# Designing a minibinder against the strand edge of a thioesterase

A tyrosine marks this site, at the end of an exposed strand that runs beside a helix. The target is a thioesterase from Haloferacaceae, and the binder is a 90-residue miniprotein. Every structure and outcome here is a model's prediction, and none comes from an experiment.

Target sequence: MSFVTEVEVRFRDHDSFGHVNNAVYATYCEQARVGYFEKVMGVPLSDPHIVVAHLELDYRAPIEGVGTAEVKVEAGEIGGKSFPLYYEISYEGEVVATGETVQVAMDEAGRPTRVPDSWREAIAAHP

Starting binder sequence: GELLWSRRVSLDLRRPDGGLEPVVVVVEAYRDDGRVVVTADPVRSARGGLQSANASMRVSFPPSLFFRSADDLRAFLAELFRRTFFLRSR

Folding the sequences together gives this model.
Amino acid sequence: MSFVTEVEVRFRDHDSFGHVNNAVYATYCEQARVGYFEKVMGVPLSDPHIVVAHLELDYRAPIEGVGTAEVKVEAGEIGGKSFPLYYEISYEGEVVATGETVQVAMDEAGRPTRVPDSWREAIAAHP
Amino acid sequence: GELLWSRRVSLDLRRPDGGLEPVVVVVEAYRDDGRVVVTADPVRSARGGLQSANASMRVSFPPSLFFRSADDLRAFLAELFRRTFFLRSR
């Protein structure tokens, strides 16, 4: 079962054109990603050992209201030093965007390093 | 896909100290399979921003959601880059 979280769609998220500003979709993904780190991987928000190196977003439909969106997060195949997360943003039962981020594990010197075994195990144990 | 345009753009990454670190990316727009695709990829340099210079992005839109002006697109890219590619402290 995928990790799913709810995010608030606020009036302030909208731009002057009457729908959610396109850049805000990345914020919804970030909120879901932080939830995945904490609840699935056991990695606290303050951990400096993960950076995002790549972002993809495929916009499908505008969000023209307020309330709640759902963000589904799934991990893909874990690489040596990186791992992908895939996102599906839904609003009122419709997929409005899909996305991907690639996270890179960092050592204390700020250099890319192997994805820790504990992260690999936690991701693999998530149904 | 059909290349519509390509240009170098300076976009800022946020640093842990609250400052901004500029990086130069190549931004390209393509028409592909009825969608508009925008990519931003770092320009390679000998030393520039190694911790932040490995950021890349690809977004796609149906034409109805694509930007009508270059200024709106640039503002979108700047904001998206800033929100996503946060430079972590060492």
């Amino acid at each position: 079962m995928s990790f799913v979280t709810e995010v608030e769609v606020r009036f302030r998220d909208h731009d002057s054109f009457g729908h959610v500003n396109n850049a805000v979709y990345a914020t919804y993904c970030e909120q879901a990603r932080v939830g995945y780190f904490e609840k699935v991987m056991g990695v606290p928000l303050s951990d400096p050992h993960i950076v995002v190196a790549h972002l993809e977003l495929d916009y499908r439909a505008p969000i023209e209201g307020v309330g709640t969106a759902e963000v589904k997060v799934e991990a893909g195949e874990i690489g040596g030093k990186s791992f992908p997360l895939y996102y599906e943003i839904s609003y009122e039962g419709e997929v409005v965007a899909t996305g991907e981020t690639v996270q890179v594990a960092m050592d204390e010197a700020g250099r890319p390093t192997r994805v820790p075994d504990s992260w690999r195990e936690a991701i693999a144990a998530h149904p | 896909g059909e290349l519509l345009w390509s240009r170098r753009v300076s976009l800022d990454l946020r640093r842990p100290d609250g400052g901004l670190e500029p990086v130069v990316v190549v931004v390209e727009a393509y028409r592909d399979d009825g969608r508009v695709v925008v990519t931003a990829d770092p320009v390679r340099s000998a030393r520039g921003g190694l911790q932040s210079a490995n950021a890349s992005m690809r977004v796609s839109f149906p034409p109805s959601l694509f930007f009508r002006s270059a200024d709106d697109l640039r503002a979108f890219l700047a904001e998206l880059f800033r929100r996503t590619f946060f430079l972590r402290s060492r």

The binder's fourth strand pairs with target residues A53 to Y59, while its helix lies against target N22 to T27 and the strand's side chains. Each trial makes one or more swaps in the working design, the best binder so far, and is compared with it. Swapped residues always belong to the binder.

## The binder helix and the loop after the strand

What does L80I do in the binder helix, where the leucine rests on target A26 and L55? The variant comes out ahead in the prediction and becomes the working design. Isoleucine keeps target L55 and trades A26 for A23. Binder P62 now meets target Y59 as binder F76 leaves it, and binder L65 and F67 gain contacts with target N22. A side chain that branches near the backbone may seat the helix better.

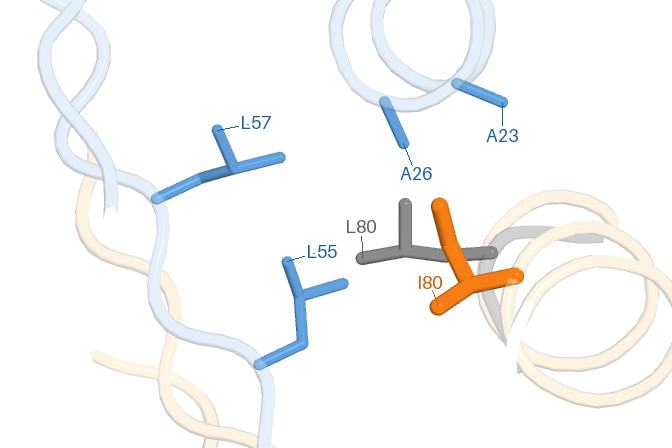
L80I near target A23, A26, L55 and L57, with the old side chain gray, the new one orange and target residues blue. Each close-up shows one of several predicted models, with close polar atoms joined by dashes; the discussion ignores those that don't recur across predictions.

How does P62Q fare, replacing the loop proline that lies against target Y59? The predicted effect is negative. Glutamine only grazes target Y59 and R60, and although binder L65 and F76 move onto the tyrosine, the loop probably misses proline's rigid, nonpolar ring.

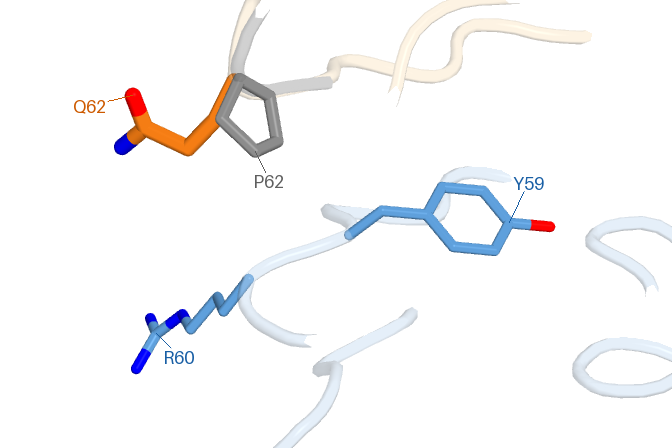
P62Q beside target Y59 and R60.

## The paired strand and its flanking loops

What happens with S60D, R68W and R90I together? Binder S60 pairs its backbone with target L57 and Y59 and hydrogen bonds to D58, binder R68 leans on target F17, and binder R90 brushes target A109. This variant is far less likely to bind, by the model, which cannot place it with confidence. Aspartate could repel target D58, but the three swaps cannot be judged separately.

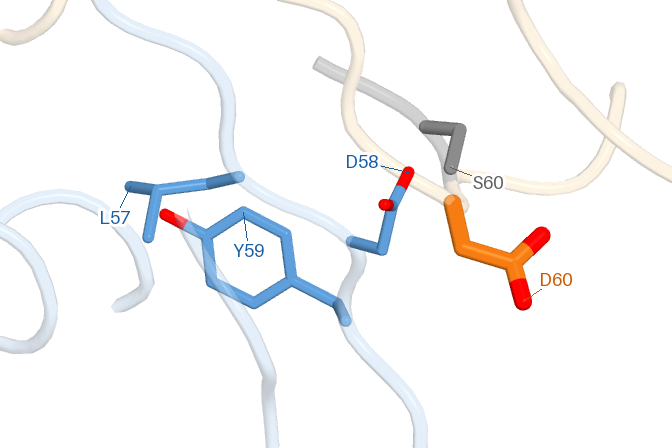
S60D near target L57, D58 and Y59, with the variant laid onto the earlier design's pose.

What comes of V59W, at a strand valine that sits against target L57? It falls behind in the prediction. Tryptophan reaches target L55, L57 and Y59, but binder T84 and F85 both lose target L55. The large ring seems to gain its contacts by crowding out its neighbours.

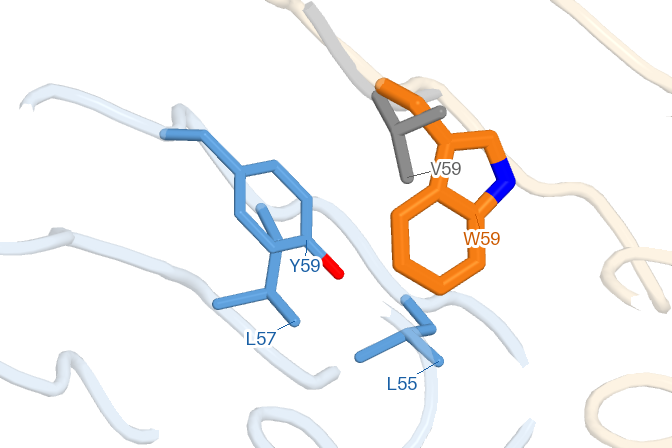
V59W among target L55, L57 and Y59.

And L65V, where the loop leucine covers target A61 and P62 and its backbone hydrogen bonds to target N22? The predicted effect is strongly negative. The binder shifts, valine hardly meets target N22, and contacts disappear between binder F67 and target N22 and between binder R88 and target M106. Valine is probably too short to hold this loop in place.

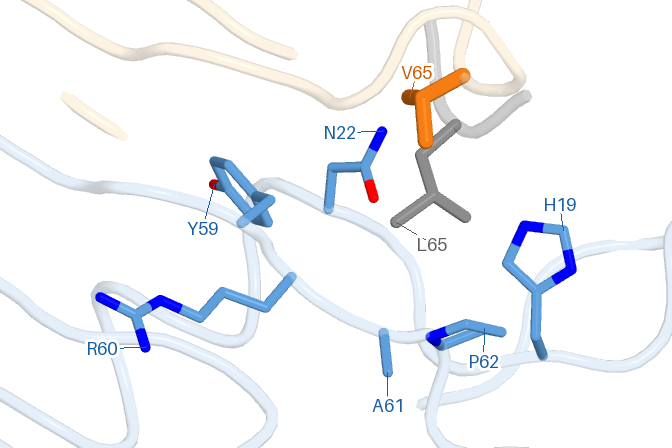
L65V with target N22, A61, P62 and neighbouring residues.

## The helix and the start of the target strand

How do A55E, R83Y and F85W behave as a set? Binder A55 skims target A53, binder R83 forms a salt bridge with target E30, and binder F85 spreads over target V52 to L55. The set comes out far behind in the prediction. Glutamate pairs its backbone with target A53, tyrosine touches target E30 without a charge to match it, and tryptophan moves to target V51, V52 and M106. Binder T84 also loses target L55. The missing salt bridge and rearranged packing are both plausible causes.

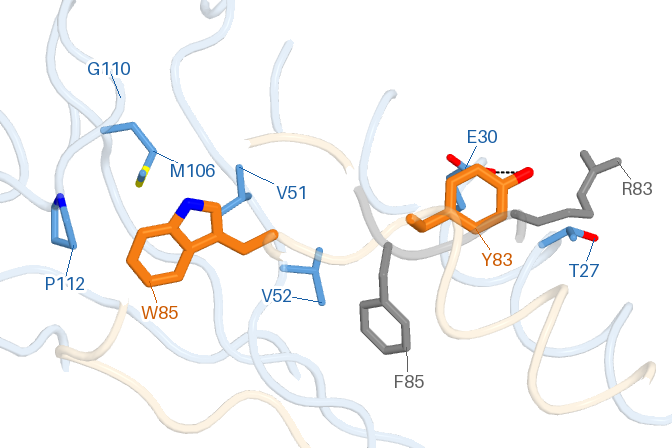
F85W and R83Y near target E30, V51, V52 and M106, with the old binder laid onto the new pose.

What does I80V change, given that the isoleucine touches target A23 and L55? The prediction stays about level, so isoleucine remains. Valine keeps target A23 and exchanges L55 for A26. Both residues branch near the backbone and reach target A23, which may be what distinguishes them from the original leucine.

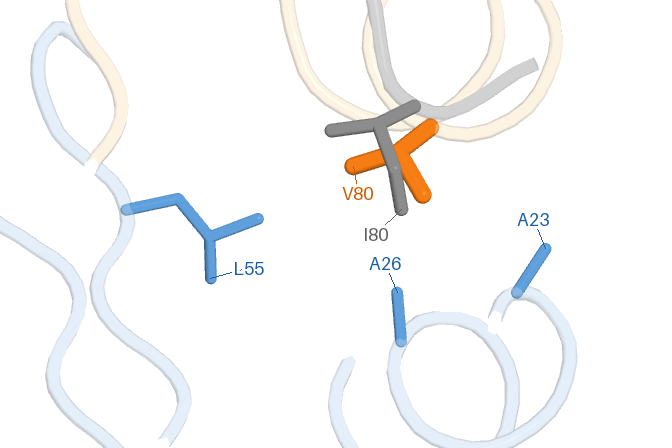
I80V next to target A23, A26 and L55.

What about S56R, at a serine that pairs with the backbone of target A53 and L55 and also hydrogen bonds to target H54? By the model, this variant is less likely to bind. Arginine preserves the strand pairing but loses the bonds to the histidine. A short hydroxyl side chain appears better suited to so close a partner.

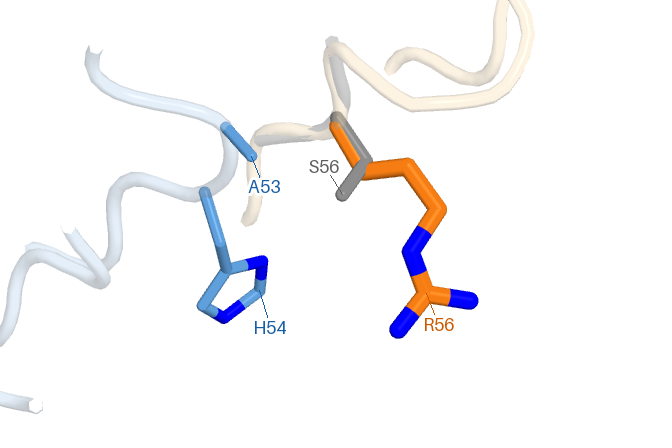
S56R opposite target A53 and H54.

## The binder's tail and core

How does the design respond to S89R, where the tail serine only brushes target A109 and G110? The predicted effect is roughly neutral, and the swap is not kept. Arginine finds no lasting partner, and binder F85 slips off target L55. This position probably lies too far out to matter much.

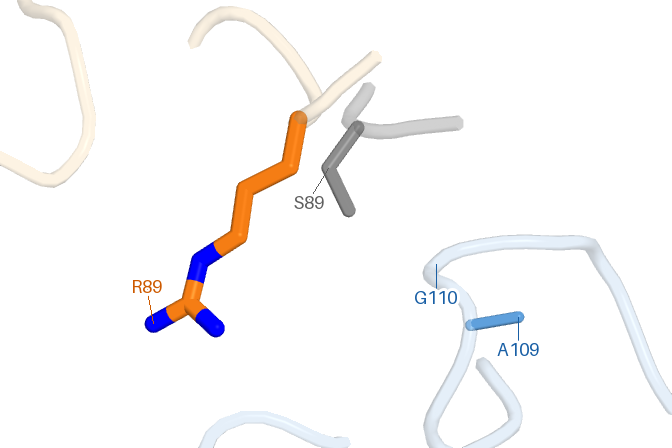
S89R near target A109 and G110.

What follows from F76P, at a helix phenylalanine resting on target N22 and A23? The variant is much less likely to bind, by the model. Proline makes only glancing contact with target N21 and A23. Binder P62, L65 and F85 lose contacts too, though binder V59 and I80 each gain one. Proline removes the aromatic surface and may also distort the helix, since it lacks a backbone hydrogen bond donor.

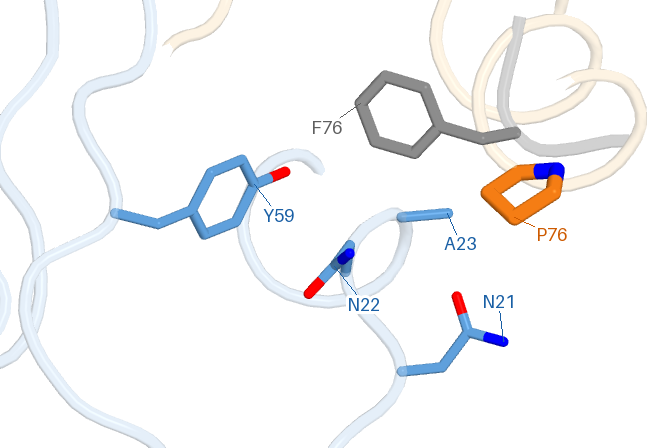
F76P beside target N21, N22, A23 and Y59.

What do L3F, M57L and S89Y do in combination? Binder L3, in the first strand, has no regular target contact, binder M57 grazes target H54 and L55, and binder S89 skims target A109 and G110. The predicted effect is positive, and all three enter the working design. The new leucine settles on target L55, while the phenylalanine stays off the target and the tyrosine just reaches target G110. Binder V59 gains target Y59 as binder P62 leaves it, and binder L65 loses its bond to target N22. Closer packing at position 57 is a plausible explanation, but no trial isolates it.

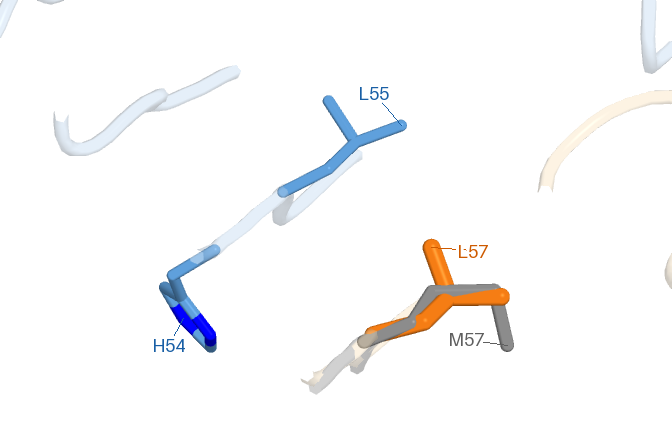
M57L against target H54 and L55.

Does Y89R make a difference, with the tyrosine only brushing target G110? The two designs come out about even in the prediction, and tyrosine stays. Arginine lightly touches target A109 and G110. This suggests that the previous gain owes little to the tyrosine itself.

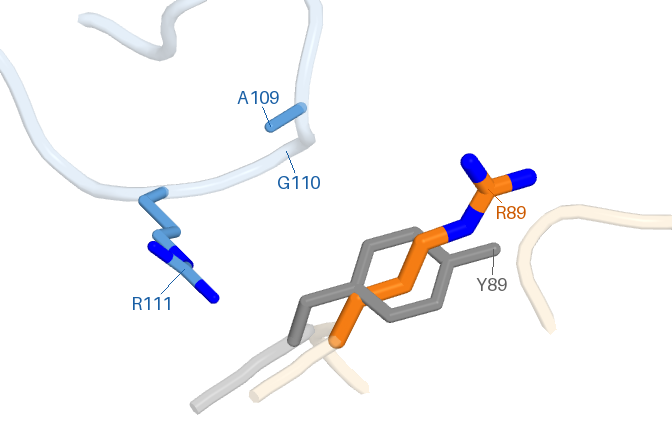
Y89R near target A109, G110 and R111.

## The loops at either end of the site

What is the effect of F61S, R68F and F85H? Binder F61 lies on target N22 and Y59, binder R68 on target F17, and binder F85 on target V52, A53 and H54. The variant lands far behind in the prediction. The binder moves, serine keeps only target Y59, and positions 68 and 85 lose steady contact. Giving up nonpolar rings at both ends probably loosens the interface, though no single swap can be blamed.

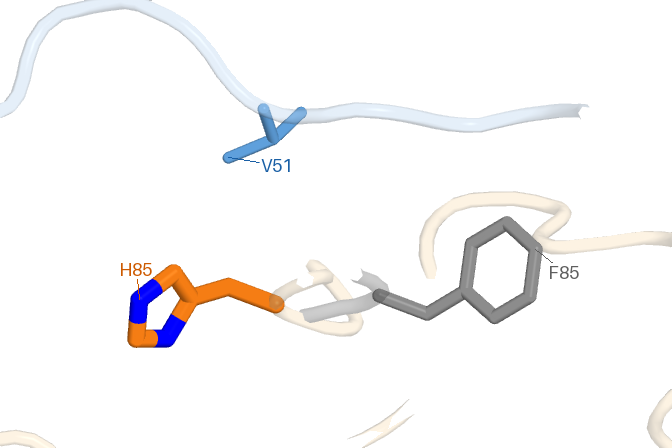
F85H near target V51, with the old binder laid onto the new pose.

How does L65H fare in place of the leucine covering target A61 and P62? Its predicted effect is negative. Histidine scarcely touches target N22, and binder F67 and R88 again lose target N22 and M106, respectively. Since both a smaller nonpolar residue and a polar ring lose this patch, it seems to favor leucine's combination of reach and hydrophobicity.

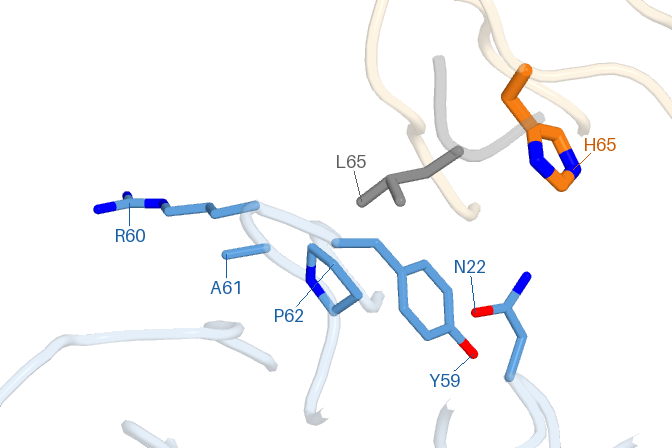
L65H with target N22 and Y59 to P62.

## Side chains along the strand edge

Where do S56K, R58L and R68V lead? Binder S56 hydrogen bonds to target H54, binder R58 pairs with target L55 and L57 while lying over E56, and binder R68 touches target F17. By the model, binding becomes far less likely. Strand pairing survives and leucine still covers target E56, but lysine lacks serine's side-chain bond to target H54 and valine leaves target F17. Binder V59, F67 and R88 also lose contacts, despite gains around target D58 and Y59. Removing a positive charge beside acidic target E56 may contribute.

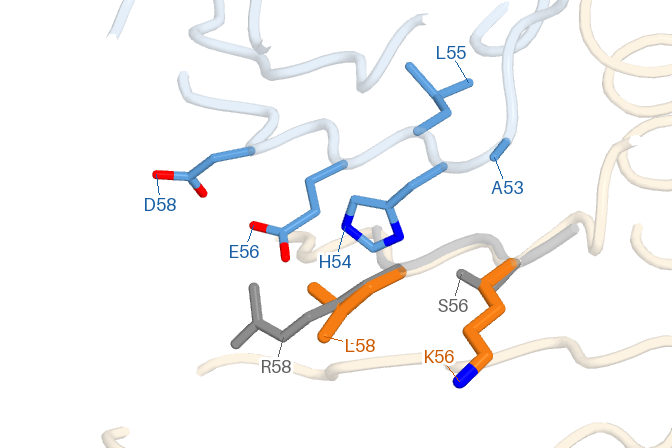
R58L and S56K along target A53, H54, L55, E56 and D58.

What of R58K, V59M and F67T, where the arginine covers target E56, the valine meets target L57 and Y59, and the phenylalanine rests on target N22? The predicted effect is large and negative. Lysine keeps the arginine's contacts, methionine retains only target Y59, and threonine leaves target N22 to graze F17. New salt bridges join binder R35 to target D58 and binder R68 to target D15, but apparently cannot make up for the lost packing.

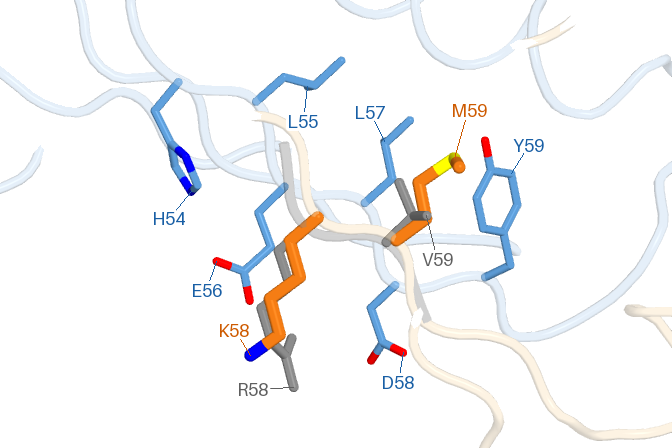
R58K and V59M along target H54 to Y59.

## The rim near the start of the target strand

How do A55P, F85H and Y89R turn out? Binder A55 and Y89 lightly touch target A53 and G110, respectively, while binder F85 covers target V52 to H54. The variant comes out behind in the prediction. The binder shifts, proline skims target V52 and A53, histidine skims target E30 and V52, and arginine holds no contact. The salt bridge from binder R83 to target E30 also breaks. Y89R alone is about neutral, so the other two swaps are the likelier causes.

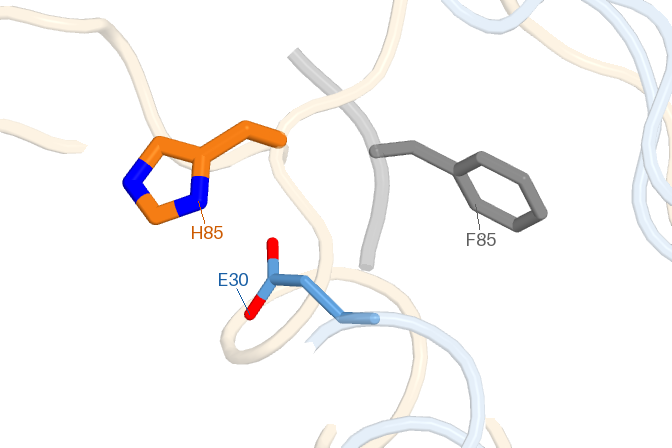
F85H near target E30, with the old binder laid onto the new pose.

What does A53I do at a binder loop position with no regular target contact? The predicted effect is close to nil, and alanine stays. Isoleucine makes no steady contact either, so its extra bulk presumably has nothing on the target to cover.

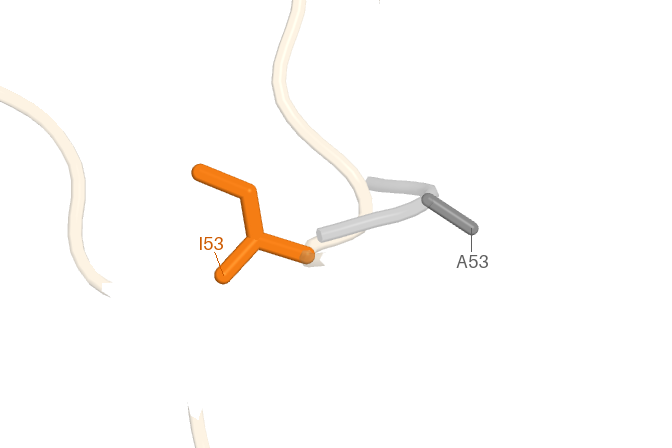
A53I, with no target residue close enough to be drawn.

## What this target wants from a binder

The best design carries L3F, M57L, L80I and S89Y. It comes out far ahead of the start in the prediction, with a confidently modelled interface.

Final binder sequence: GEFLWSRRVSLDLRRPDGGLEPVVVVVEAYRDDGRVVVTADPVRSARGGLQSANASLRVSFPPSLFFRSADDLRAFLAEIFRRTFFLRYR

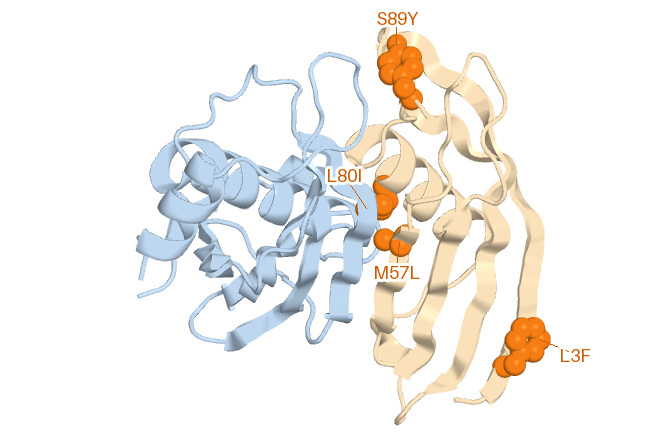
The final complex, with the target pale blue, the binder pale orange and side chains that differ from the start as orange spheres.

The predictions favor a strand that pairs binder positions 56, 58 and 60 with target A53 to Y59, with serines at 56 and 60 bonding to target H54 and D58. Between them, moderately sized nonpolar residues, binder L57 and V59, cover target L55, L57 and Y59.

Around that strand, they favor isoleucine or valine at binder 80 against target A23, proline at binder 62, leucine at binder 65 over target A61 and P62, and phenylalanine at binder 76 by target N22 and A23. Binder F61, F67, R68, R83 and F85 also look worth keeping, though they are changed only alongside other swaps. Binder positions 53 and 89 tolerate the residues tried.

The predictions argue against a bulky ring at binder 59, a long basic side chain at 56, a shorter or polar residue at 65, and proline at 76. Extra contacts or salt bridges offer little predicted benefit when they come at the cost of the existing packing.